The target was a nonstructural protein from unclassified Microviridae: MKHVVCAVRDSAMGAYMRPFFVPSTGMAVRSFSDEVNRKGEDNAIASHPEDYEIWHVADFDDVSGAFVSPDVGCVRLARAKDLVKEAL

Starting antibody Fv, with heavy (HC) and light (LC) chains each numbered sequentially: VH: QVQLQESGPGLVKPSETLSLTCTVSGGSINSYLWNWIRQPPGKGLEWIGYVLVGKLRLYNPSLKSRVSVSVDTSKNQFSLNLGSVTAADTAVYYCAREDDDYDEDDDSSVDTYFDYWGQGTLVTVSS VL: QSALTQPASVSGSPGQSITISCTGTSSDDVNIDGLSWYQQHPGKAPKLMIYDASKRPSGVSNRFSGSKSGNTASLTISGLQAEDEADYYCSSYVDTSKHVFGGGTKLTVL

This is the structural model for those sequences.
């Protein structure tokens, strides 16, 4: 079975944060959007959405044990600034 | 086969923090969304929140800042903290795995469901 | 009030078919296409019966089927049996960034 591997990118530093598994690229974007809009302390992404992106960086095959990059390289799925919802 | 099991105190005093842990066996915690869901006695199911190993999370707005959910990958566990509890927080607490059936080819909506549940643990808030 | 509305109870006789509805309210954008159904026997955890409105997980009887029309999802149980007596919940992720459950439907087998 292949597992999607994503990472949040800090575009101000030009670096990817620690990667993580997620069920799908669609879920990665939805969960990233949830974090962008979550109120509370300890949320750098919500505080500085202009600096953060969610990327698809690899797939992990749990039969072979291999991490495989997407054919075109890492793929930016979304920018945090584009996922900010207006307060009502 | 994936199995989830809740653990923690069954009795919590008002104004204190309710803390529960869910232990996942038969699969890795790394690949899914991990949820807490509760059910007051004789009432329906209420979603509390989720966490993803990458520290992405979402909480039920009705619980506001009282909720935090965390993950410990070294123990294959995730945990719930619910602060400032009252009698209204008396419920059976379930942990659950969330998965999806997303189709990248047609850019469909993200459709999710809770496929594995723990057996539940009753937490009573009483003096 | 939940963004998903279910009848409080339904009943049927052994061998009949019954249908439980789950209707989204206009206050939230409810994803009926991705709606899931859960069965809960007394004192037990919920069990996933239907996902994506109409798909059955492995190990769930084909007597259980899901369908949708407009803003309403339906769970149909054919060949009703005594062990089908339980509470049934629908659930979906809503556009306001939260999971919701319907209020639940008690199925009685007479």
């Amino acid at each position: 079975m292949k597992h999607v591997v994503c990472a949040v990118r800090d575009s101000a530093m030009g670096a990817y944060m620690r990667p993580f598994f997620v069920p799908s690229t669609g879920m990665a974007v939805r969960s990233f959007s949830d974090e962008v809009n979550r109120k509370g302390e300890d949320n750098a992404i919500a505080s500085h959405p202009e600096d953060y992106e969610i990327w698809h960086v690899a797939d992990f095959d749990d039969v072979s044990g291999a991490f495989v990059s997407p054919d075109v390289g890492c793929v930016r799925l979304a920018r945090a600034k584009d996922l900010v919802k207006e307060a009502l | 086969q994936v199995q989830l099991q809740e653990s923690g105190p069954g009795l919590v005093k008002p104004s204190e923090t309710l803390s529960l842990t869910c232990t996942v066996s038969g699969g890795s915690i790394n690949s899914y969304l991990w949820n807490w869901i509760r059910q007051p006695p004789g009432k329906g199911l209420e979603w509390i929140g989720y966490v993803l190993v990458g520290k992405l999370r979402l909480y039920n707005p009705s619980l506001k800042s009282r909720v935090s959910v965390s993950v410990d990958t070294s123990k294959n566990q995730f945990s719930l903290n619910l602060g400032s509890v009252t009698a209204a927080d008396t419920a059976v607490y379930y942990c659950a795995r969330e998965d999806d059936d997303y189709d990248e080819d047609d850019d469909s909506s993200v459709d999710t469901y809770f496929d594995y549940w723990g057996q539940g643990t009753l937490v009573t808030v009483s003096s | 009030q939940s963004a998903l509305t279910q009848p409080a109870s339904v009943s049927g006789s052994p061998g009949q078919s019954i249908t439980i509805s789950c209707t989204g309210t206009s206050s939230d954008d409810v994803n009926i296409d991705g709606l899931s159904w859960y069965q809960q026997h007394p004192g037990k955890a919920p069990k996933l019966m239907i996902y994506d409105a109409s798909k059955r997980p492995s190990g769930v009887s084909n007597r259980f089927s899901g369908s949708k029309s407009g803003n309403t999802a339906s769970l149909t149980i054919s060949g009703l049996q005594a062990e089908d007596e339980a509470d049934y919940y629908c659930s979906s992720y809503v556009d306001t960034s939260k999971h919701v459950f319907g209020g639940g439907t008690k199925l009685t087998v007479l």

Nothing was measured in a lab: the structures were predicted, and each effect was judged by how the computed interface scored.

## Design 1

The starting Fv, the first template, received HC N30Q, K55F and L58T and LC H99Y. HC N30 had rested on target F21 and HC L58 on target D34, while HC K55 only grazed target E35 and LC H99 target R30. The design scored above the start and became the template.

HC F55, in CDR-H2, settled against target V8, F20 and F32, and LC Y99 hydrogen-bonded to target R30. HC Q30 and T58 made little contact. Covering a hydrophobic patch with an aromatic ring probably helped, though no mutation was tested alone.

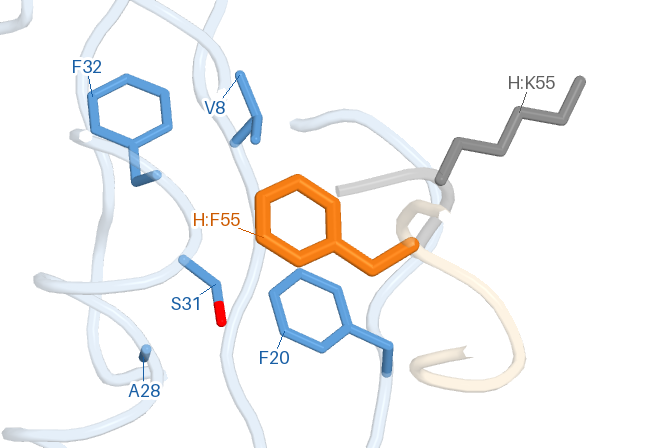
HC K55F beside target V8, F20 and F32, with the old side chain gray, the new one orange and target residues blue. Throughout, dashed lines are the polar contacts of just the one model drawn; the text goes by what most predictions agree on, which may be fewer bonds.

## Design 2

HC L33F altered a CDR-H1 leucine lying against target P23 and M27, and HC V110T a CDR-H3 valine against target G26, M27 and R30. The modelled interaction got much weaker. No reliable complex emerged, so contacts could not explain the loss, but extra bulk or polarity beside target M27 may have fitted poorly.

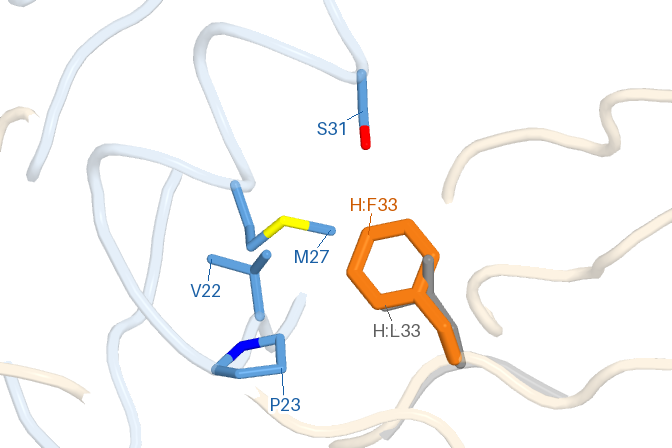
HC L33F with target V22, P23, M27 and S31.

## Design 3

HC L52W and F55I came with LC D95Y and Y99W. HC L52 had touched target F20 and V22, and HC F55 the hydrophobic patch. LC D95 had formed a salt bridge with target K85, and LC Y99 a hydrogen bond with target R30. This design scored far below the template and could not be placed confidently. Reshaping both residues over target F20 was one possible cause.

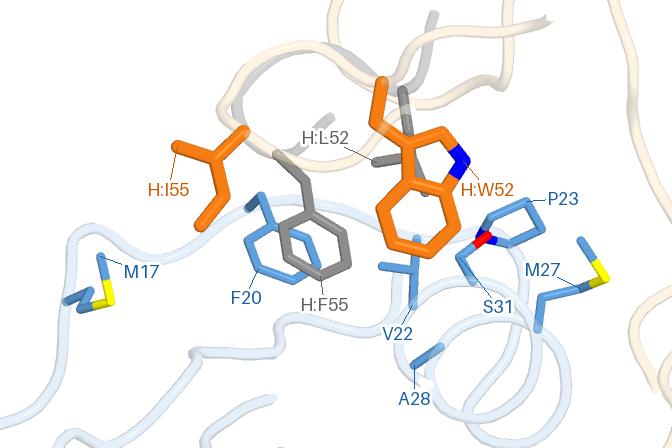
HC L52W and F55I near target F20, V22 and S31.

## Design 4

HC Y102D and LC Y99Q replaced two tyrosines, the first lying on target S24 and G26, the second bonded to target R30. The result fell far below the template. HC D102 held no steady contact, LC Q99 hardly reached target R30, and HC E104 lost its hydrogen bond to target T25. Losing either ring's broad packing surface could have been responsible.

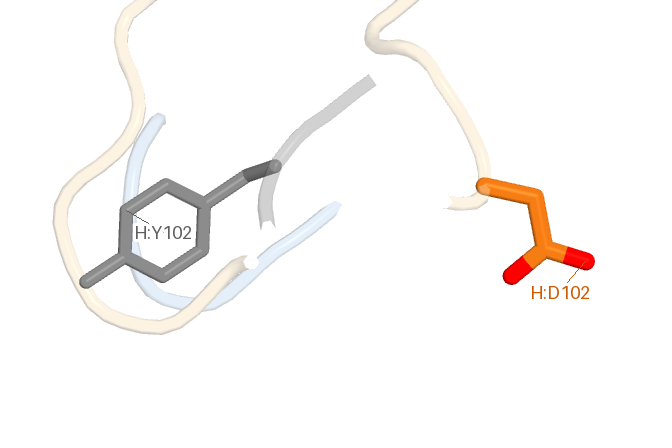
HC Y102D, with the old binder laid onto the new pose.

## Design 5

HC T58I changed a residue with no steady contact. LC D95E lengthened a CDR-L3 aspartate that paired with target K85 but sat near the like charge of target D34. The modelled interaction got stronger, and both mutations were carried forward.

HC I58 packed against target D34. LC E95 kept the salt bridge, added packing on target K85 and no longer sat close to target D34. Better packing, less repulsion or both probably contributed.

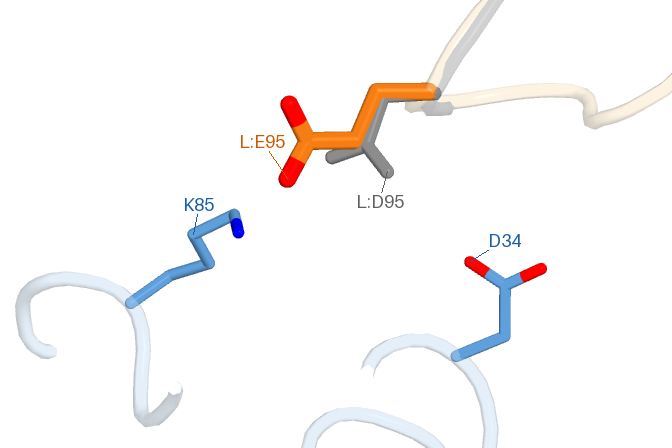
LC D95E with target D34 and K85.

## Design 6

HC D100F replaced a CDR-H3 aspartate hydrogen-bonded to target S24, and LC E95D shortened the partner of target K85 again. The pair scored far below the template. HC F100 lay on target P23, S24 and M27 without the hydrogen bond, and HC Y102 came off target S24 and G26. The LC salt bridge survived, suggesting that disturbance of CDR-H3 mattered, although the reversion may also have cost something.

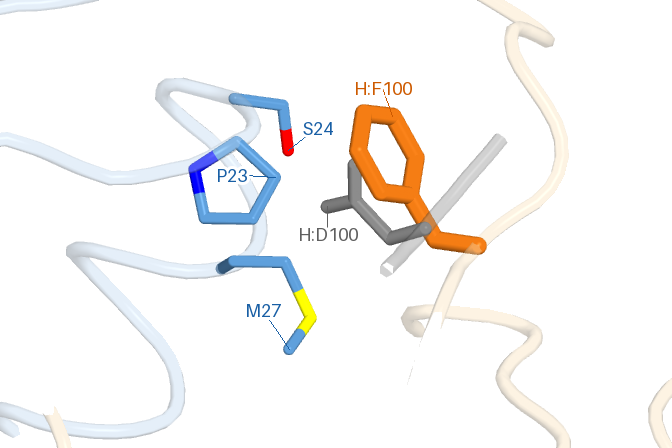
HC D100F beside target P23, S24 and M27.

## Design 7

Phenylalanines went in through HC L33F and D100F, where leucine had touched target P23 and M27 and aspartate had bonded to target S24. The modelled interaction became far weaker. Both rings found packing around target P23, but HC Y102 lost its contacts, and HC Y50 switched its hydrogen bond from target S31 to D34. The rings seemed to gain contact at their neighbors' expense.

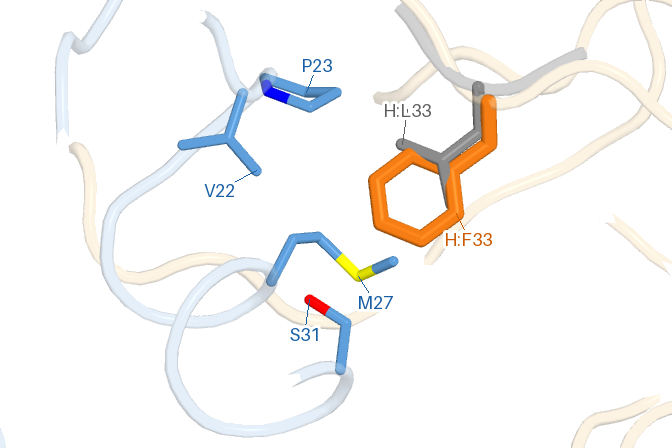
HC L33F among target V22, P23, M27 and S31.

## Design 8

This design combined HC S31K, L56G and D100E with LC Y93D. HC S31 had bonded to target H3 and HC D100 to target S24. HC L56 had lain on target S31 and E35, while LC Y93 spanned target R30 and D34. It scored far below the template.

HC K31 and E100 kept their hydrogen bonds, but HC G56 and LC D93 scarcely touched the target, and HC E98 lost its salt bridge to target R30. Stripping contacts from this target helix was a likely cause.

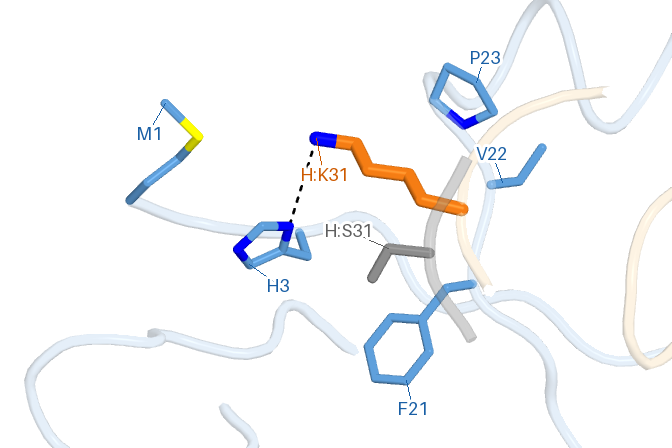
HC S31K near target H3, F21 and P23.

## Design 9

HC L33Y, G54W, D100Y and T112I all added bulk. HC L33 had packed against target P23 and M27, HC G54 had brushed target R18 and F20, and HC D100 and T112 had bonded to target S24 and R30, respectively. The modelled interaction got much weaker, with no dependable pose. Crowding was plausible, but there were no contacts to confirm it.

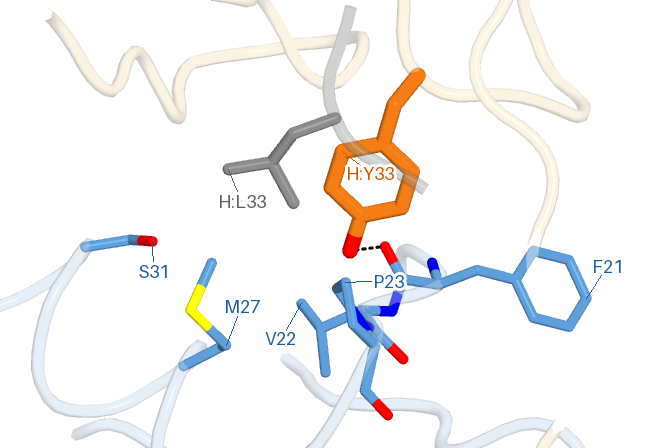
HC L33Y with target V22, P23 and M27.

## Design 10

HC G54P, F55I and L56G were joined by LC E95D. The three HC residues had respectively skimmed target R18 and F20, covered the hydrophobic patch, and touched target S31 and E35. LC E95 had paired with target K85. The design landed far below the template.

HC P54 and I55 both met target F20, but HC L52 lost it, and HC I55 missed target V8 and F32. LC D95 again approached the like charge of target D34. Poorer coverage of the patch probably contributed.

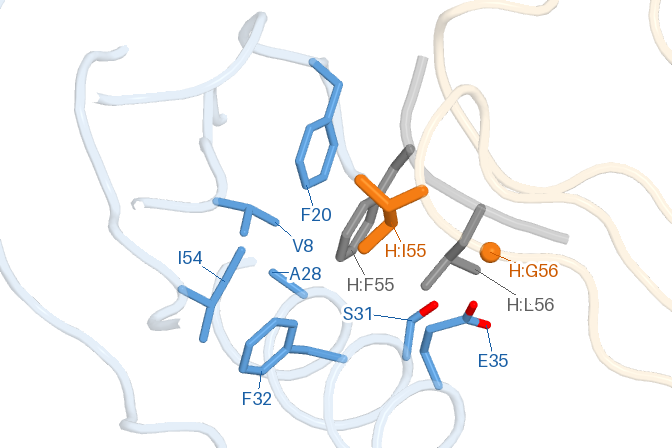
HC F55I and L56G by target V8, F20, F32 and E35.

## Design 11

HC L56S replaced the leucine on target S31 and E35, and LC Y99W the tyrosine bonded to target R30. This design scored above the template and took its place.

HC S56 hydrogen-bonded to target S31, HC F55 spread onto target S31 and E35, and HC Y50 gained a bond to target D34. LC W99 only grazed target R30, so the tyrosine's bond appeared dispensable. Serine may have made room for HC F55 while offering a hydroxyl that glycine lacked, but its effect was not isolated.

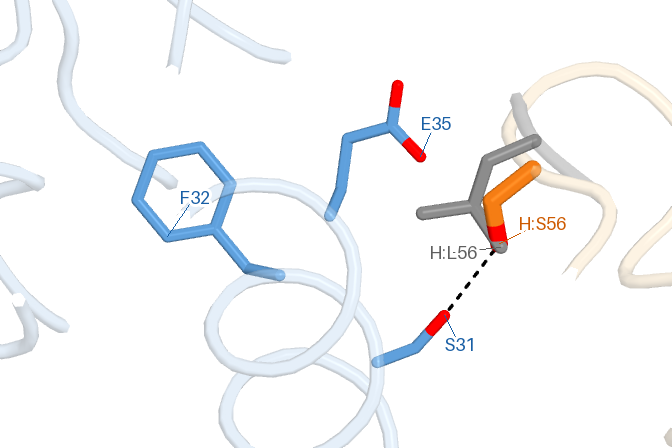
HC L56S with target S31, F32 and E35.

## Design 12

HC S31V changed a serine that now only brushed target H3 and F21, and LC E95R reversed the charge facing target K85. The design scored about level with the template, which was kept. HC V31 packed against target H3, while LC R95 lost the salt bridge. Either that bridge mattered little or the new packing offset its loss.

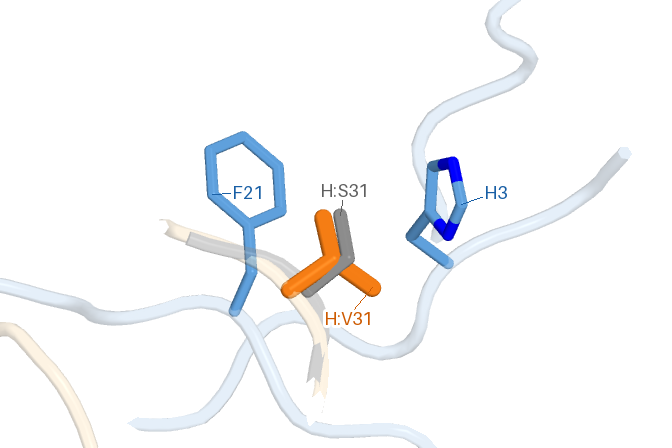
HC S31V beside target H3 and F21.

## Design 13

HC G54N, F55H and E98D accompanied LC K98I. HC G54 had skimmed target F20, and HC F55 had covered the hydrophobic patch. HC E98 had formed a salt bridge with target R30, and LC K98 another with target D34. The modelled interaction got far weaker, and the binder's placement was uncertain. A more polar ring on the patch and disruption of the charge pairs were possible reasons.

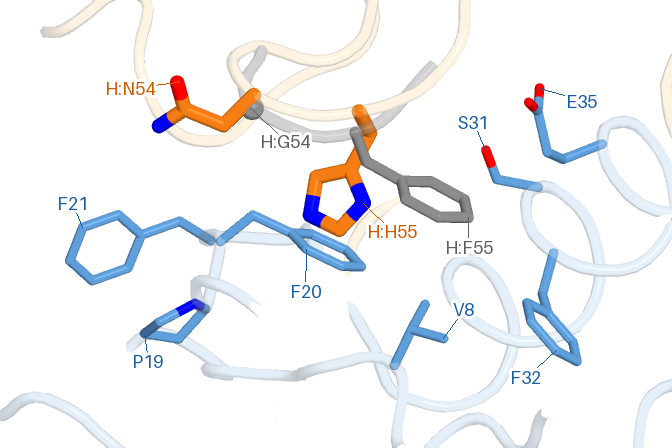
HC F55H and G54N, laid onto the template's pose, near target V8, F20 and F32.

## Design 14

The mutations were HC L33K, I58D, D100T and T112L. HC L33 had lain on target P23 and M27, and HC I58 on target D34 and R38. HC D100 and T112 had bonded to target S24 and R30, respectively. The design scored below the template.

HC K33 formed a salt bridge with target D34, and the other three new residues each found some packing. However, the bonds to target S24 and R30 vanished, as did those from HC Y50 and S56. The new charge pair apparently could not replace that hydrogen-bond network.

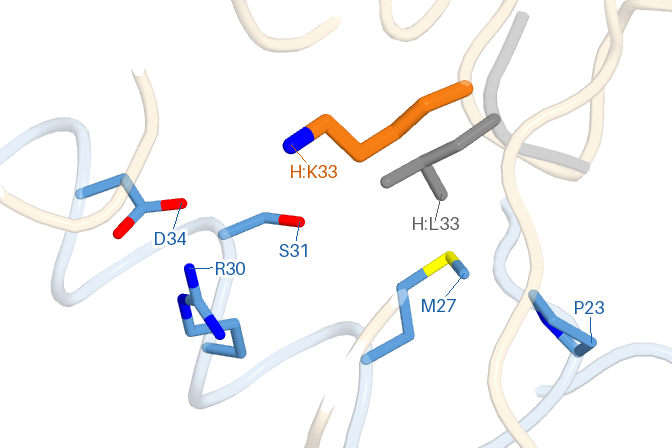
HC L33K with target P23, M27 and D34.

## Design 15

HC Q30Y, Y50W and L52Y were combined with LC Y93Q. HC Q30 had grazed target F21, HC Y50 had bonded to target S31 and D34, HC L52 had touched target F20 and V22, and LC Y93 had held target R30 and D34. The score fell far below the template's. Without a trustworthy pose, crowding in CDR-H2 and the loss of tyrosine hydroxyls remained conjectures.

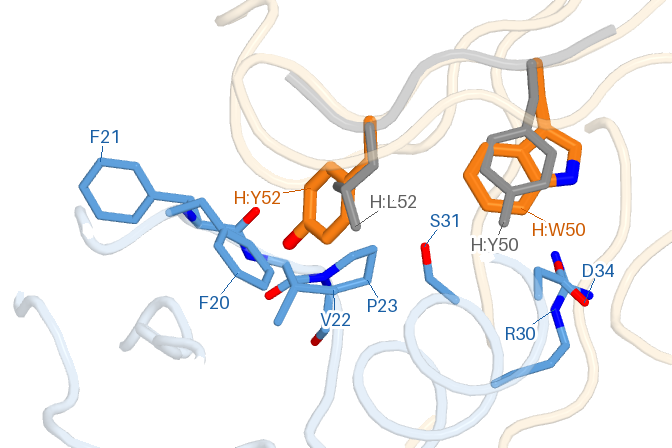
HC L52Y and Y50W, laid onto the template's pose, by target F20, V22, S31 and D34.

## Design 16

HC Y50M removed the hydroxyl bonded to target S31 and D34, and HC E104L replaced a glutamate in faint contact with target T25. The modelled interaction became much weaker. Neither new residue engaged the target steadily, and HC S56 lost its bond to target S31. The tyrosine seemed the costlier loss, since methionine could not supply its hydrogen bonds.

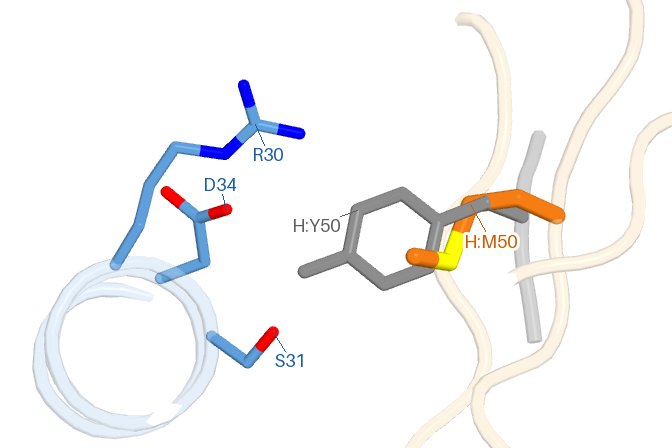
HC Y50M near target R30, S31 and D34.

## Design 17

HC L33M exchanged the leucine on target P23 and M27, and HC D99Q an aspartate just reaching target P23. The pair scored below the template. HC M33 lay on target M27 and S31, and HC Q99 made only light contact. HC Y102 left target G26, HC V110 left target M27, and LC E95 lost its salt bridge. Leucine's branched shape may have supported the surrounding fit better.

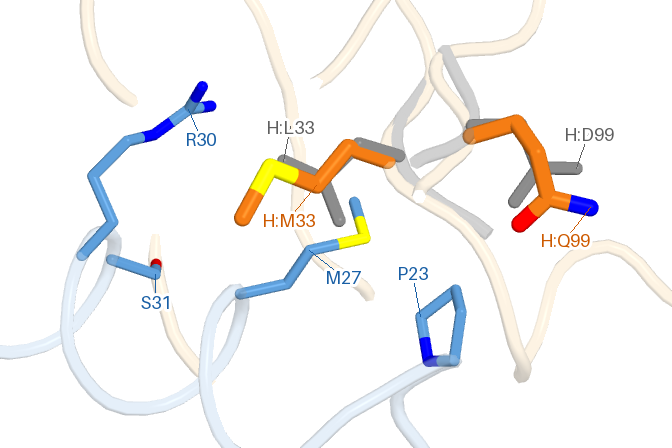
HC L33M and D99Q with target P23, M27 and S31.

## Design 18

HC L52A and E104N came with LC Y93R and T96H. HC L52 had packed against target F20 and V22, and LC Y93 against target R30 and D34. HC E104 and LC T96 had merely brushed target T25 and L88, respectively. The modelled interaction got far weaker, leaving no reliable complex to inspect. Alanine may have left a cavity, and the new arginine may have repelled target R30.

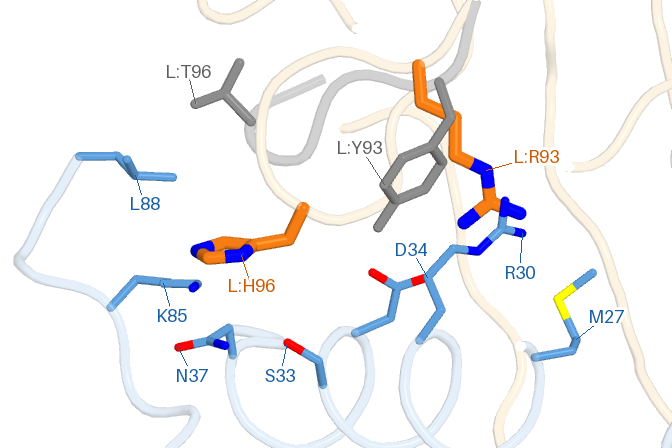
LC Y93R and T96H, laid onto the template's pose, near target R30, D34 and L88.

## The resulting Fv

Design 11 was the best overall, scoring far above the start with a confidently predicted interface. Relative to the start, it carried HC N30Q, K55F, L56S and L58I and LC D95E and H99W.

Its sequence: VH: QVQLQESGPGLVKPSETLSLTCTVSGGSIQSYLWNWIRQPPGKGLEWIGYVLVGFSRIYNPSLKSRVSVSVDTSKNQFSLNLGSVTAADTAVYYCAREDDDYDEDDDSSVDTYFDYWGQGTLVTVSS VL: QSALTQPASVSGSPGQSITISCTGTSSDDVNIDGLSWYQQHPGKAPKLMIYDASKRPSGVSNRFSGSKSGNTASLTISGLQAEDEADYYCSSYVETSKWVFGGGTKLTVL

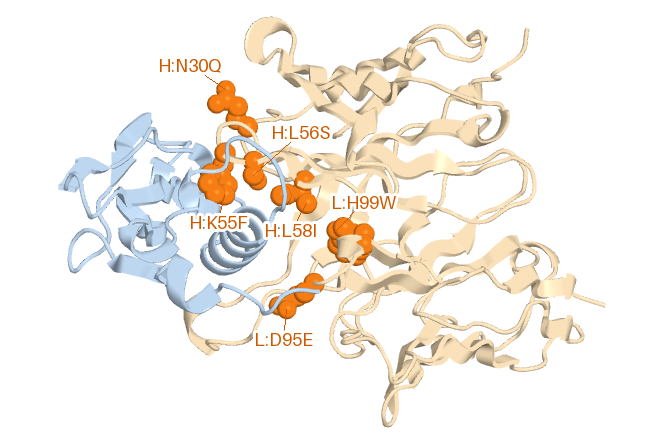
The whole complex, with the target pale blue, the binder pale orange and side chains that differ from the start as orange spheres.

## What the target wanted

The predictions favored hydrophobic cover over target V8, F20, V22 and F32, supplied by phenylalanine at HC 55 and leucine at HC 52. Along the target helix bearing R30, S31 and D34, they favored hydroxyls from HC Y50, S56 and T112 and LC Y93, complementary charges from HC E98 and LC K98, and packing from HC I58. Around target P23 to M27, the preferred set was a compact leucine at HC 33, a hydrogen-bonding aspartate at HC 100, a tyrosine ring at HC 102 and a small hydrophobic valine at HC 110.

Designs scored lower when they put aromatic rings at HC 33, 52 or 100, put glycine at HC 56, or replaced HC Y50, F55 or Y102 or LC Y93. HC 31 and LC 95 tolerated a joint change. Because mutations always came in groups, each preference was an inference, but the predictions repeatedly disfavored gaining contacts at the cost of established packing and hydrogen bonds.